The starting design was an antibody Fv, a heavy and a light variable domain, set against a Bdellovibrio toxin, or possibly one domain of it.

Target: MKRINADKNRKIQRERGHSIEEVVTEGVLLDVRANPKYPKQFVEIYFFKDYVWAVVTAEDPERYITMYKSRKLKKEYGL

Starting design: VH: QVQLQQPGTDLVKPGASVKLSCKASGYTTTDHPMHWVKQRPGQGLEWIGNINMVLGVVNQNEKFKNKATLTVDKSSSTAYMHLSSLTSEDSAVYYCAIIDYLIYYWGQGTTLTVSS VL: DIVMTQSQKFMSTSVGDRVSVTCKASQNKENVVAWYQQKPGQSPKALIYSYDRRDSGVPDRFTGSGSGTDFTLTISDVQSEDLTEYFCEQQYNPLRTFGGGTKLEIK

This is the structural model for those sequences.
């Protein structure tokens, strides 16, 4: 499991109803993509609880940065 | 340590169809979507599309939507690519691959020969 | 679509030399570039991703550089096993595109 900032993770869970840990452990990975704005980061795309989630990740060290729901990605995958 | 196993060769006639297989093994077999890539002799590589190994959700290059159909058999951890209406332009090496850290980890490829 | 062009199909070099393989993107649209090595009869092998990060186990003599539309794979102290084909990839999703390849040959 990549590192997660505990305070950020709790904030996401409060505001979005799910933690990064839940999404990456229970979700279904659809793709991994470059992040054009931050090329040293990448985006893991999950389907979880009828939503498509973008989980932003980095290396050095390996960590999860944030996540968000995306209606645009949901449409792209026909979900 | 994902391992992707593809048949080495397949020989088919023009106008026929073929179903290429890619068997995944290792601890991440269901966690990574399977990508398919075409390489014609002396030419570059073309991304065909990917399929999620759990749900069968497909994202595909528009160029190949009428040529290639991607499916998966979850019980055998095997992805399939069905190619229809074969012509000499379909003669190529077809790779399956997973992506980790934005780079492809490839199978050995299947050399498809469409001969009259 | 972003077209990746490797203008030299063949390059001649000698063992011990320094050689640079180039790749040009058709548009300056936040390109994220990887490099692959392919030996005859084998699948491609990743060398570099995200411009300049070496994949695990890749020797230090392989370095990636570049920005905007111009990207370079540099091989220092060329070894005999390096005399093979290299191609770049633009990693912008959903449509990934590849360069046409550059084959390094002995002089």
């Amino acid at each position: 499991m990549k590192r997660i900032n505990a305070d950020k993770n709790r904030k996401i869970q409060r505001e979005r109803g799910h933690s990064i840990e839940e999404v990456v452990t229970e979700g279904v990975l659809l793709d991994v993509r470059a992040n054009p704005k931050y090329p040293k980061q990448f985006v893991e795309i999950y389907f979880f609880k009828d939503y498509v989630w973008a989980v932003v990740t980095a290396e050095d060290p390996e960590r999860y940065i944030t996540m968000y729901k995306s209606r645009k990605l949901k449409k792209e995958y026909g979900l | 340590q994902v391992q992707l196993q593809q048949p080495g060769t397949d020989l088919v006639k023009p106008g026929a169809s073929v179903k290429l297989s890619c068997k995944a093994s290792g601890y991440t077999t269901t966690d990574h979507p399977m990508h398919w890539v075409k390489q014609r002799p002396g030419q570059g590589l073309e991304w065909i599309g990917n399929i999620n190994m759990v749900l069968g959700v497909v994202n595909q290059n528009e160029k190949f939507k009428n040529k290639a159909t991607l499916t998966v058999d979850k019980s055998s951890s095997t992805a399939y690519m069905h190619l229809s209406s074969l012509t000499s332009e379909d003669s190529a090496v077809y790779y399956c691959a997973i992506i980790d850290y934005l780079i492809y980890y490839w199978g050995q490829g299947t050399t498809l020969t469409v001969s009259s | 679509d972003i077209v990746m062009t490797q203008s030299q199909k063949f390059m001649s070099t000698s063992v011990g030399d320094r050689v640079s393989v180039t790749c040009k993107a058709s548009q300056n649209k936040e390109n994220v570039v990887a490099w692959y090595q392919q030996k005859p009869g084998q699948s491609p092998k990743a060398l570099i991703y995200s411009y300049d990060r070496r994949d695990s186990g890749v020797p230090d003599r392989f370095t990636g550089s570049g920005s905007g539309t111009d990207f370079t794979l540099t091989i220092s102290d060329v070894q005999s096993e390096d005399l093979t084909e290299y191609f770049c990839e633009q990693q912008y999703n959903p449509l990934r595109t590849f360069g046409g390849g550059t084959k390094l040959e002995i002089k």

Every structure and binding outcome here came from computation, with nothing measured. Numbering runs sequentially along each chain; binder residues are marked heavy or light, and the rest are the target's.

The Fv lay along the target strand from V28 to A34. Heavy CDR-H2 covered V28, L30, F47 and Y77, while CDR-H3 reached R33, A34 and F42. The light chain met the loop around P36 and P39, with salt bridges from light R96 to D31 and light R53 to E59 and D60.

## Heavy 102, light 49 and 53

We begin with heavy L102W and light Y49R/R53Q. Heavy L102 had rested against R33, A34 and F42, light Y49 had hydrogen-bonded to E59, and light R53 had paired with E59 and D60. The substitutions brought predicted binding down from the start. No reliable pose emerged, so crowding by tryptophan and lost salt bridges were only possible explanations.

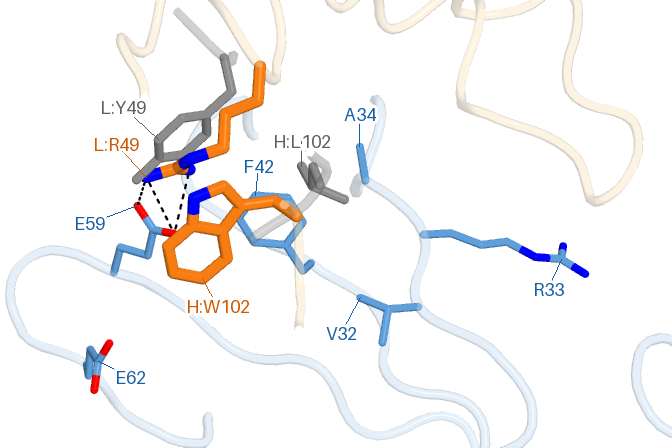
Heavy L102W and light Y49R near F42 and E59, with old side chains gray, new ones orange and target residues blue. Each close-up shows one of several predicted models, with close polar atoms joined by dashes; a bond that most other predictions lack is treated as absent in the text.

## Heavy 102, light 50

Heavy L102V shortened that same leucine, and light S50D replaced a serine hydrogen-bonded to P39 and K40. Next to the starting design, this mutant was predicted to bind worse. Its placement was uncertain, though a carboxylate might have sat poorly beside the P39 backbone carbonyl.

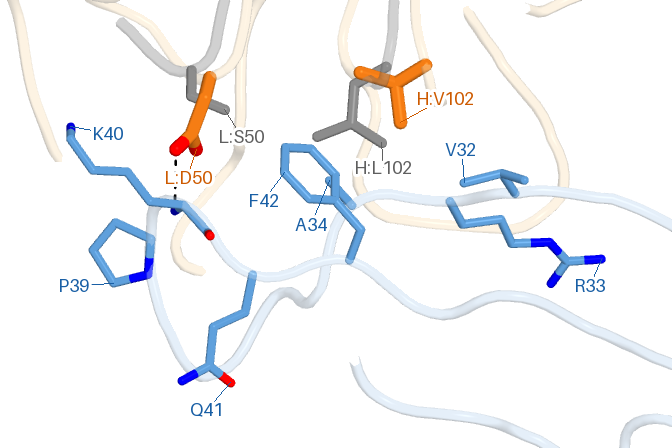
Heavy L102V and light S50D near P39, K40 and F42.

## Heavy 31 and 102, light 91

Next came heavy D31E/L102D with light Q91F. Besides the leucine, these replaced heavy D31, which grazed L29, and light Q91, which grazed A34. The model suggested much lower affinity and offered no dependable pose. Burying a charge against F42 was one plausible cost.

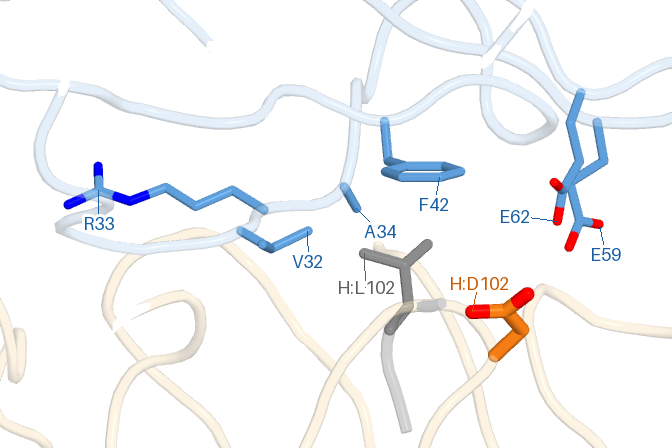
Heavy L102D near A34 and F42, with the mutant laid onto the earlier pose.

## Heavy 102, light 49 and 51

Heavy L102V returned with light Y49F/Y51M, replacing tyrosines that contacted E59 and P39, respectively. Predicted binding remained comparable. The valine made no consistent contact, the methionine only brushed P39, and light R96 lost its salt bridge. Light F49, however, leaned on F42, perhaps compensating for the shorter heavy-chain residue.

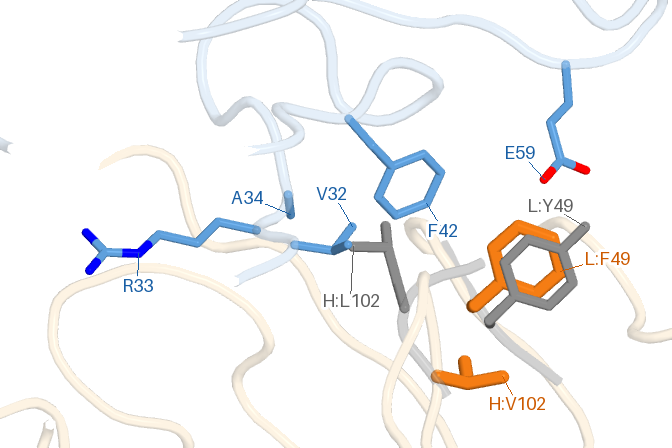
Heavy L102V and light Y49F near F42 and E59.

## Heavy 102, light 50 and 96

Heavy L102Q and light S50Y/R96Y replaced the leucine on F42, the serine at P39, and the arginine that held D31 and the V32 backbone. Computed binding fell sharply, and no pose could be trusted. Polarity beside F42, bulk at light 50 and the lost charge pair could each have contributed.

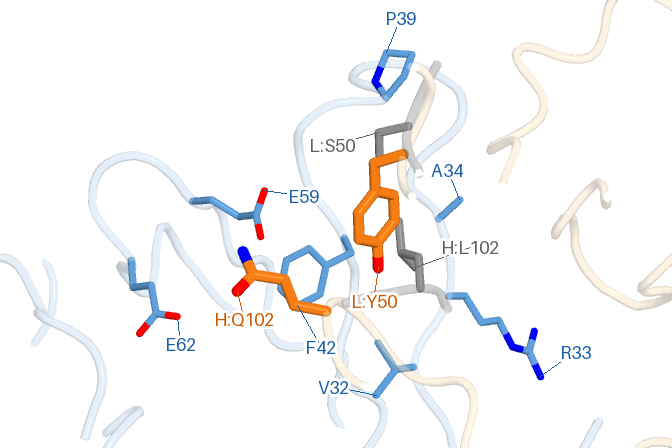
Heavy L102Q and light S50Y near P39 and F42, with the mutant laid onto the earlier pose.

## Heavy 99

Heavy I99Q changed a CDR-H3 isoleucine that had no stable contact with the target. Next to the starting design, the mutant was predicted to bind better, and it became the best design so far.

The glutamine hydrogen-bonded to D31, probably giving that carboxylate a partner that isoleucine could not supply. The interface shifted too: heavy Y101 reached V32, E44 and T57, while heavy P33 eased away from L29 and L30.

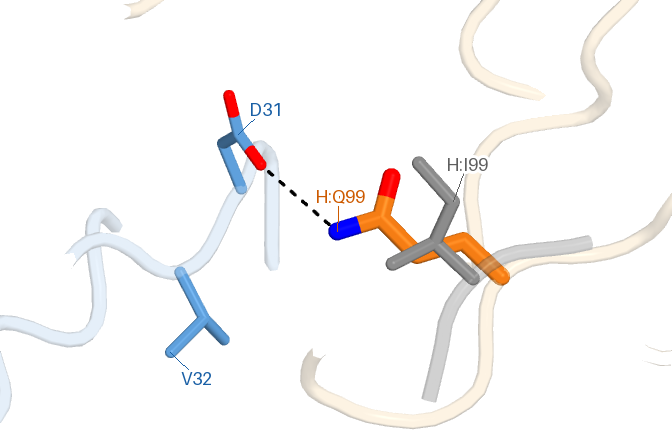
Heavy I99Q near D31 and V32, with the old binder laid onto the new pose.

## Heavy 52 and 102, light 53

On that background came heavy N52L/L102V and light R53K. Heavy N52 had hydrogen-bonded to the L29 backbone, heavy L102 had lain against V32 and F42, and light R53 had paired with E59. The model suggested far lower affinity, without a credible pose. Leucine's side chain cannot make asparagine's hydrogen bond, which may have mattered.

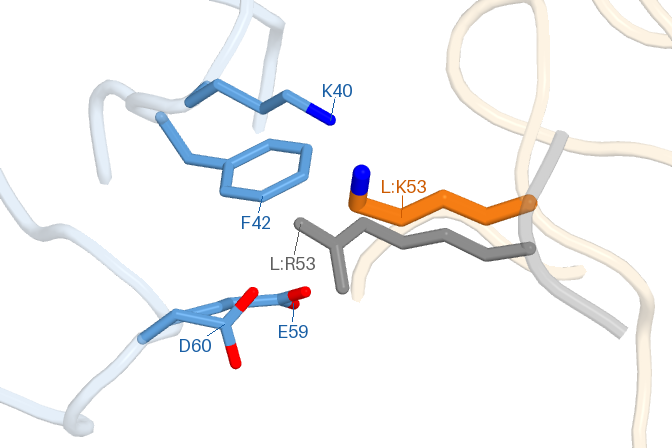
Light R53K near K40, E59 and D60.

## Light 32 and 92

Light V32T/Y92H replaced a valine resting on A34 and a tyrosine that by then made no lasting contact. Predicted binding improved, and both substitutions were carried forward. The threonine hydrogen-bonded to the A34 backbone, and the histidine skimmed R33. A hydroxyl on a valine-sized residue plausibly suited this stretch of backbone, but neither change was tried alone.

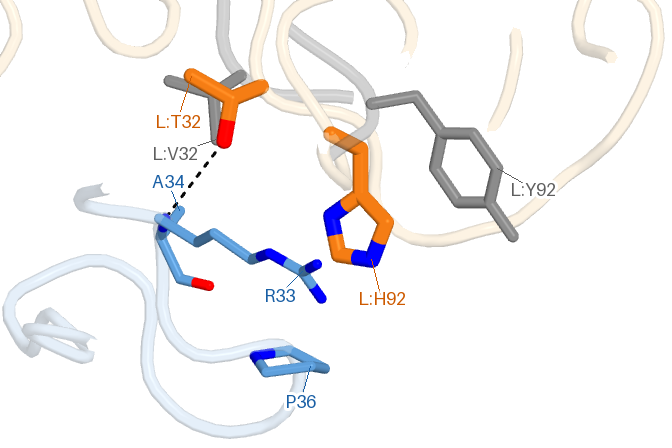
Light V32T/Y92H near R33, A34 and P36.

## Light 50 and 94

Light S50L/P94R changed a serine just touching F42 and a proline lying against E76 and Y77. Predicted binding dropped far below the best design so far. The arginine formed a salt bridge with E76 but also approached R33, while the leucine made only glancing contacts. Repulsion from R33 may have outweighed the new charge pair, though the leucine could have shared the cost.

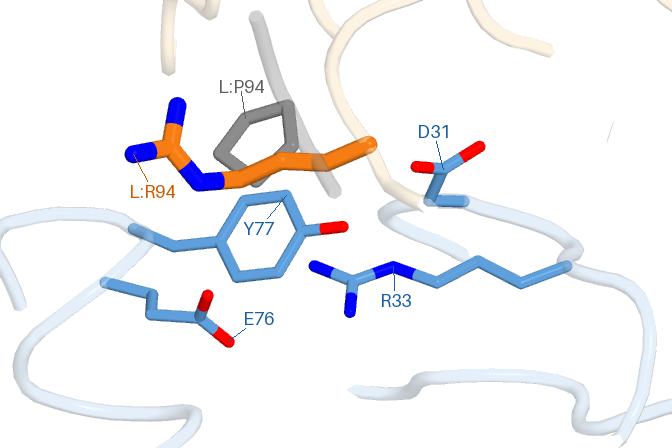
Light P94R near R33, E76 and Y77.

## Heavy 31, 33 and 101

In heavy D31S/P33N/Y101E, the old aspartate had touched L29, the proline had grazed L30, and the tyrosine had contacted V32 and hydrogen-bonded to E44. Next to the best design so far, this mutant was predicted to bind much worse. The serine lost contact, and the asparagine gained a hydrogen bond to the L30 backbone. The glutamate sat close to E44, so the likeliest problem was a hydrogen bond exchanged for repulsion.

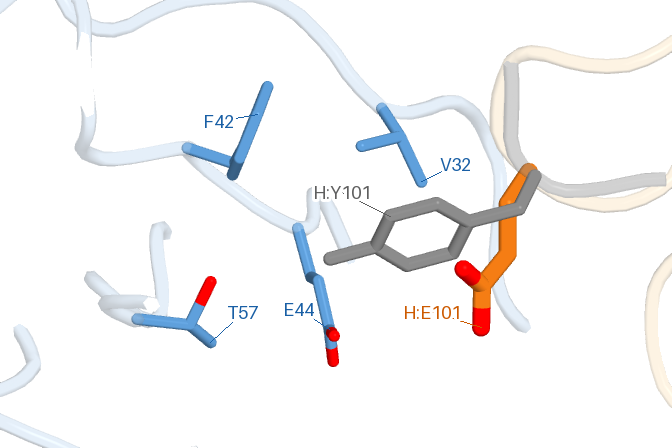
Heavy Y101E near V32, E44 and T57.

## Light 94

Light P94T revisited the proline on E76 and Y77, this time alone. The model suggested higher affinity, and threonine was kept. It touched the same residues, so its own contacts did not explain the gain. Releasing proline's backbone constraint may have let the interface settle: light Q91 bonded to the V32 backbone and heavy Y101 regained F42 and T57, although light T32 lost its bond to A34.

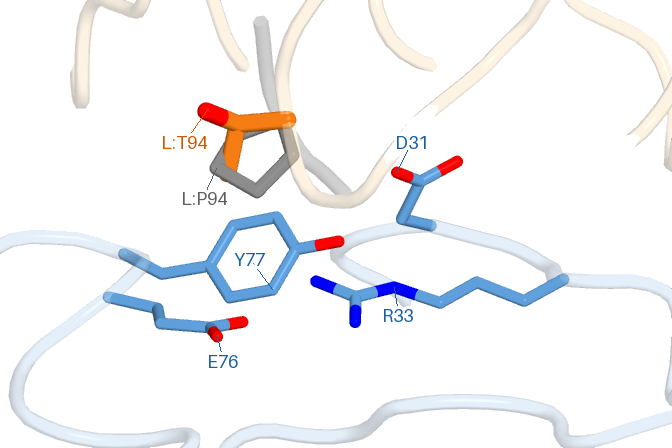
Light P94T near E76 and Y77.

## Heavy 54 and 101, light 93

Next were heavy V54I/Y101F and light N93L. The valine had rested on V28, the tyrosine had hydrogen-bonded to E44 and T57, and the asparagine had bonded to R33 and touched E76. Predicted binding deteriorated greatly.

The isoleucine kept V28, and the phenylalanine kept V32 and F42 but lost both hydrogen bonds. The leucine found no regular partner. The missing hydroxyl probably mattered, but so might the hydrophobic bulk at light 93.

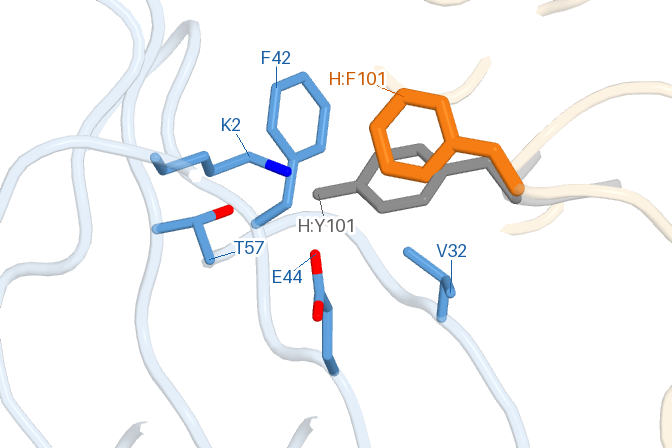
Heavy Y101F near V32, F42, E44 and T57.

## Light 51

Light Y51L replaced a tyrosine that only brushed P39. This single substitution sent predicted binding steeply down. The leucine made no sustained contact, and light Q91 and light N93 lost their hydrogen bonds. So faint an original contact did not explain the drop, especially as methionine had been tolerated here in an earlier combination.

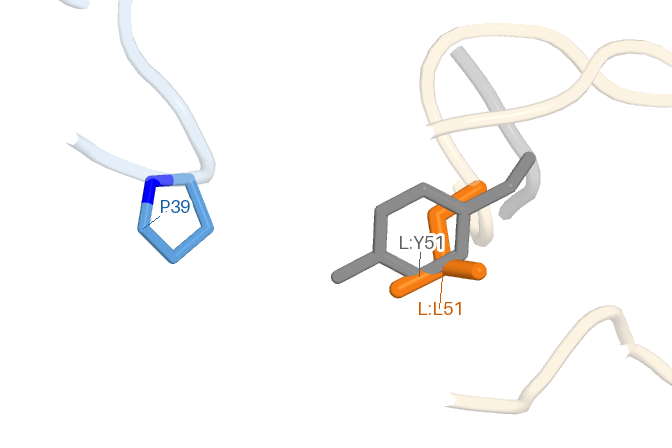
Light Y51L near P39.

## Heavy 33, light 31 and 93

Heavy P33N returned with light N31I/N93G. The proline had grazed L30, light N31 had had no settled contact, and light N93 had bonded to R33. Next to the best design so far, the mutant was predicted to bind better, and all three substitutions stayed.

Heavy N33 again bonded to the L30 backbone, light I31 brushed P36, and light G93 lay loosely by D31, R33 and E76. The backbone bond and the room left by glycine may both have helped. Heavy P33N had also appeared in a much poorer mutant, so it guaranteed nothing by itself.

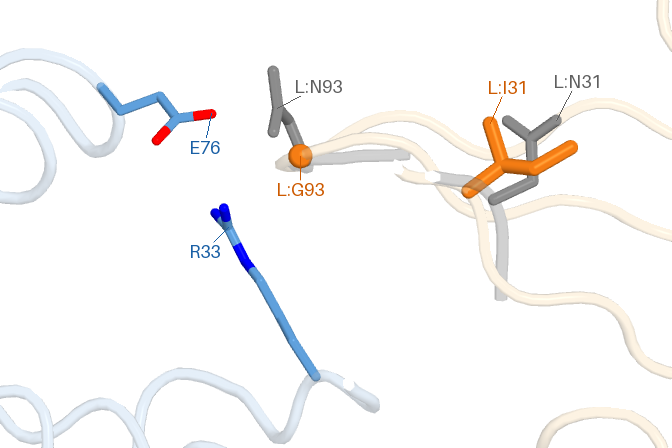
Light N31I/N93G, with target R33 and E76.

## Heavy 31 and 52, light 30

Heavy D31T/N52H and light E30D changed residues that touched L29, bonded to its backbone and rested on P36, respectively. The model suggested that affinity stayed about where it was, so these were not kept. The histidine preserved the backbone bond and the aspartate still met P36, while the threonine lost contact. New packing on L29 and L30 may have offset losses elsewhere, including heavy Q99's bond to D31.

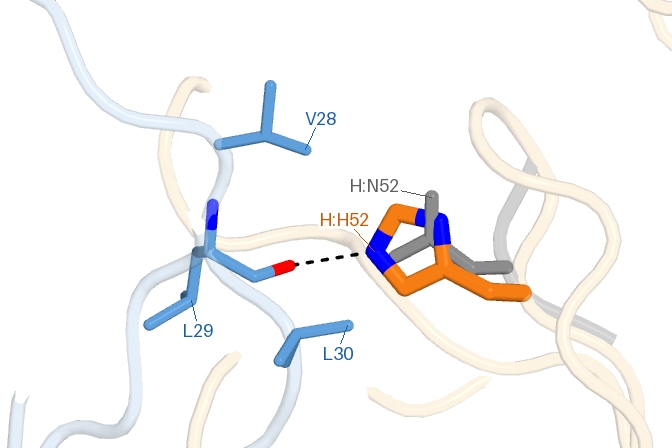
Heavy N52H near V28, L29 and L30.

## Light 93

Light G93V put a branched side chain where glycine had lightly touched D31, R33 and E76. Predicted binding deteriorated markedly. The valine pressed against R33, L73 and Y77, so it gained packing while faring worse. As with leucine earlier, a greasy side chain seemed ill-suited to this charged corner.

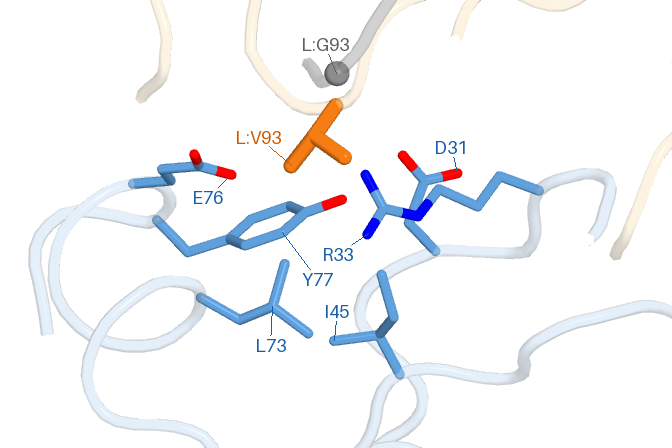
Light G93V near R33, L73, E76 and Y77.

## What the target favored

The best design overall carried heavy P33N/I99Q and light N31I/V32T/Y92H/N93G/P94T. It had a confidently modelled interface and was predicted to bind far better than the start.

Final design: VH: QVQLQQPGTDLVKPGASVKLSCKASGYTTTDHNMHWVKQRPGQGLEWIGNINMVLGVVNQNEKFKNKATLTVDKSSSTAYMHLSSLTSEDSAVYYCAIQDYLIYYWGQGTTLTVSS VL: DIVMTQSQKFMSTSVGDRVSVTCKASQNKEITVAWYQQKPGQSPKALIYSYDRRDSGVPDRFTGSGSGTDFTLTISDVQSEDLTEYFCEQQHGTLRTFGGGTKLEIK

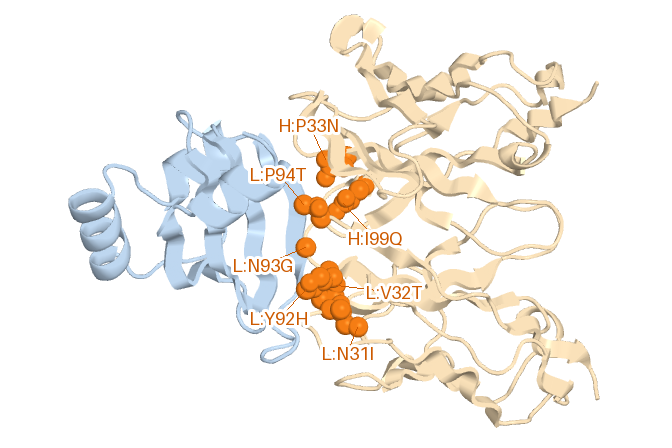
The whole final complex, with the target pale blue, the binder pale orange and side chains that differ from the start as orange spheres.

The predictions favored polar partners along the target strand: asparagines at heavy 33 and 52 for the L30 and L29 backbone, with histidine apparently acceptable at heavy 52. Target D31 was held by heavy Q99, light Q91 and light R96, and target E59 by light R53. Around these, heavy V54, L55 and V57 supplied hydrophobic cover for V28, F47 and Y77, and heavy L102 for V32 and F42. Heavy 101 appeared to need tyrosine's ring and its hydroxyl for E44.

The clearest evidence came from single substitutions, which favored glutamine at heavy 99 and threonine at light 94, and warned against leucine at light 51 and valine in place of glycine at light 93. More tentatively, the combined mutants argued for keeping light 50 small and neutral, and for avoiding polar side chains at heavy 102, negative charge beside E44 and positive charge beside R33.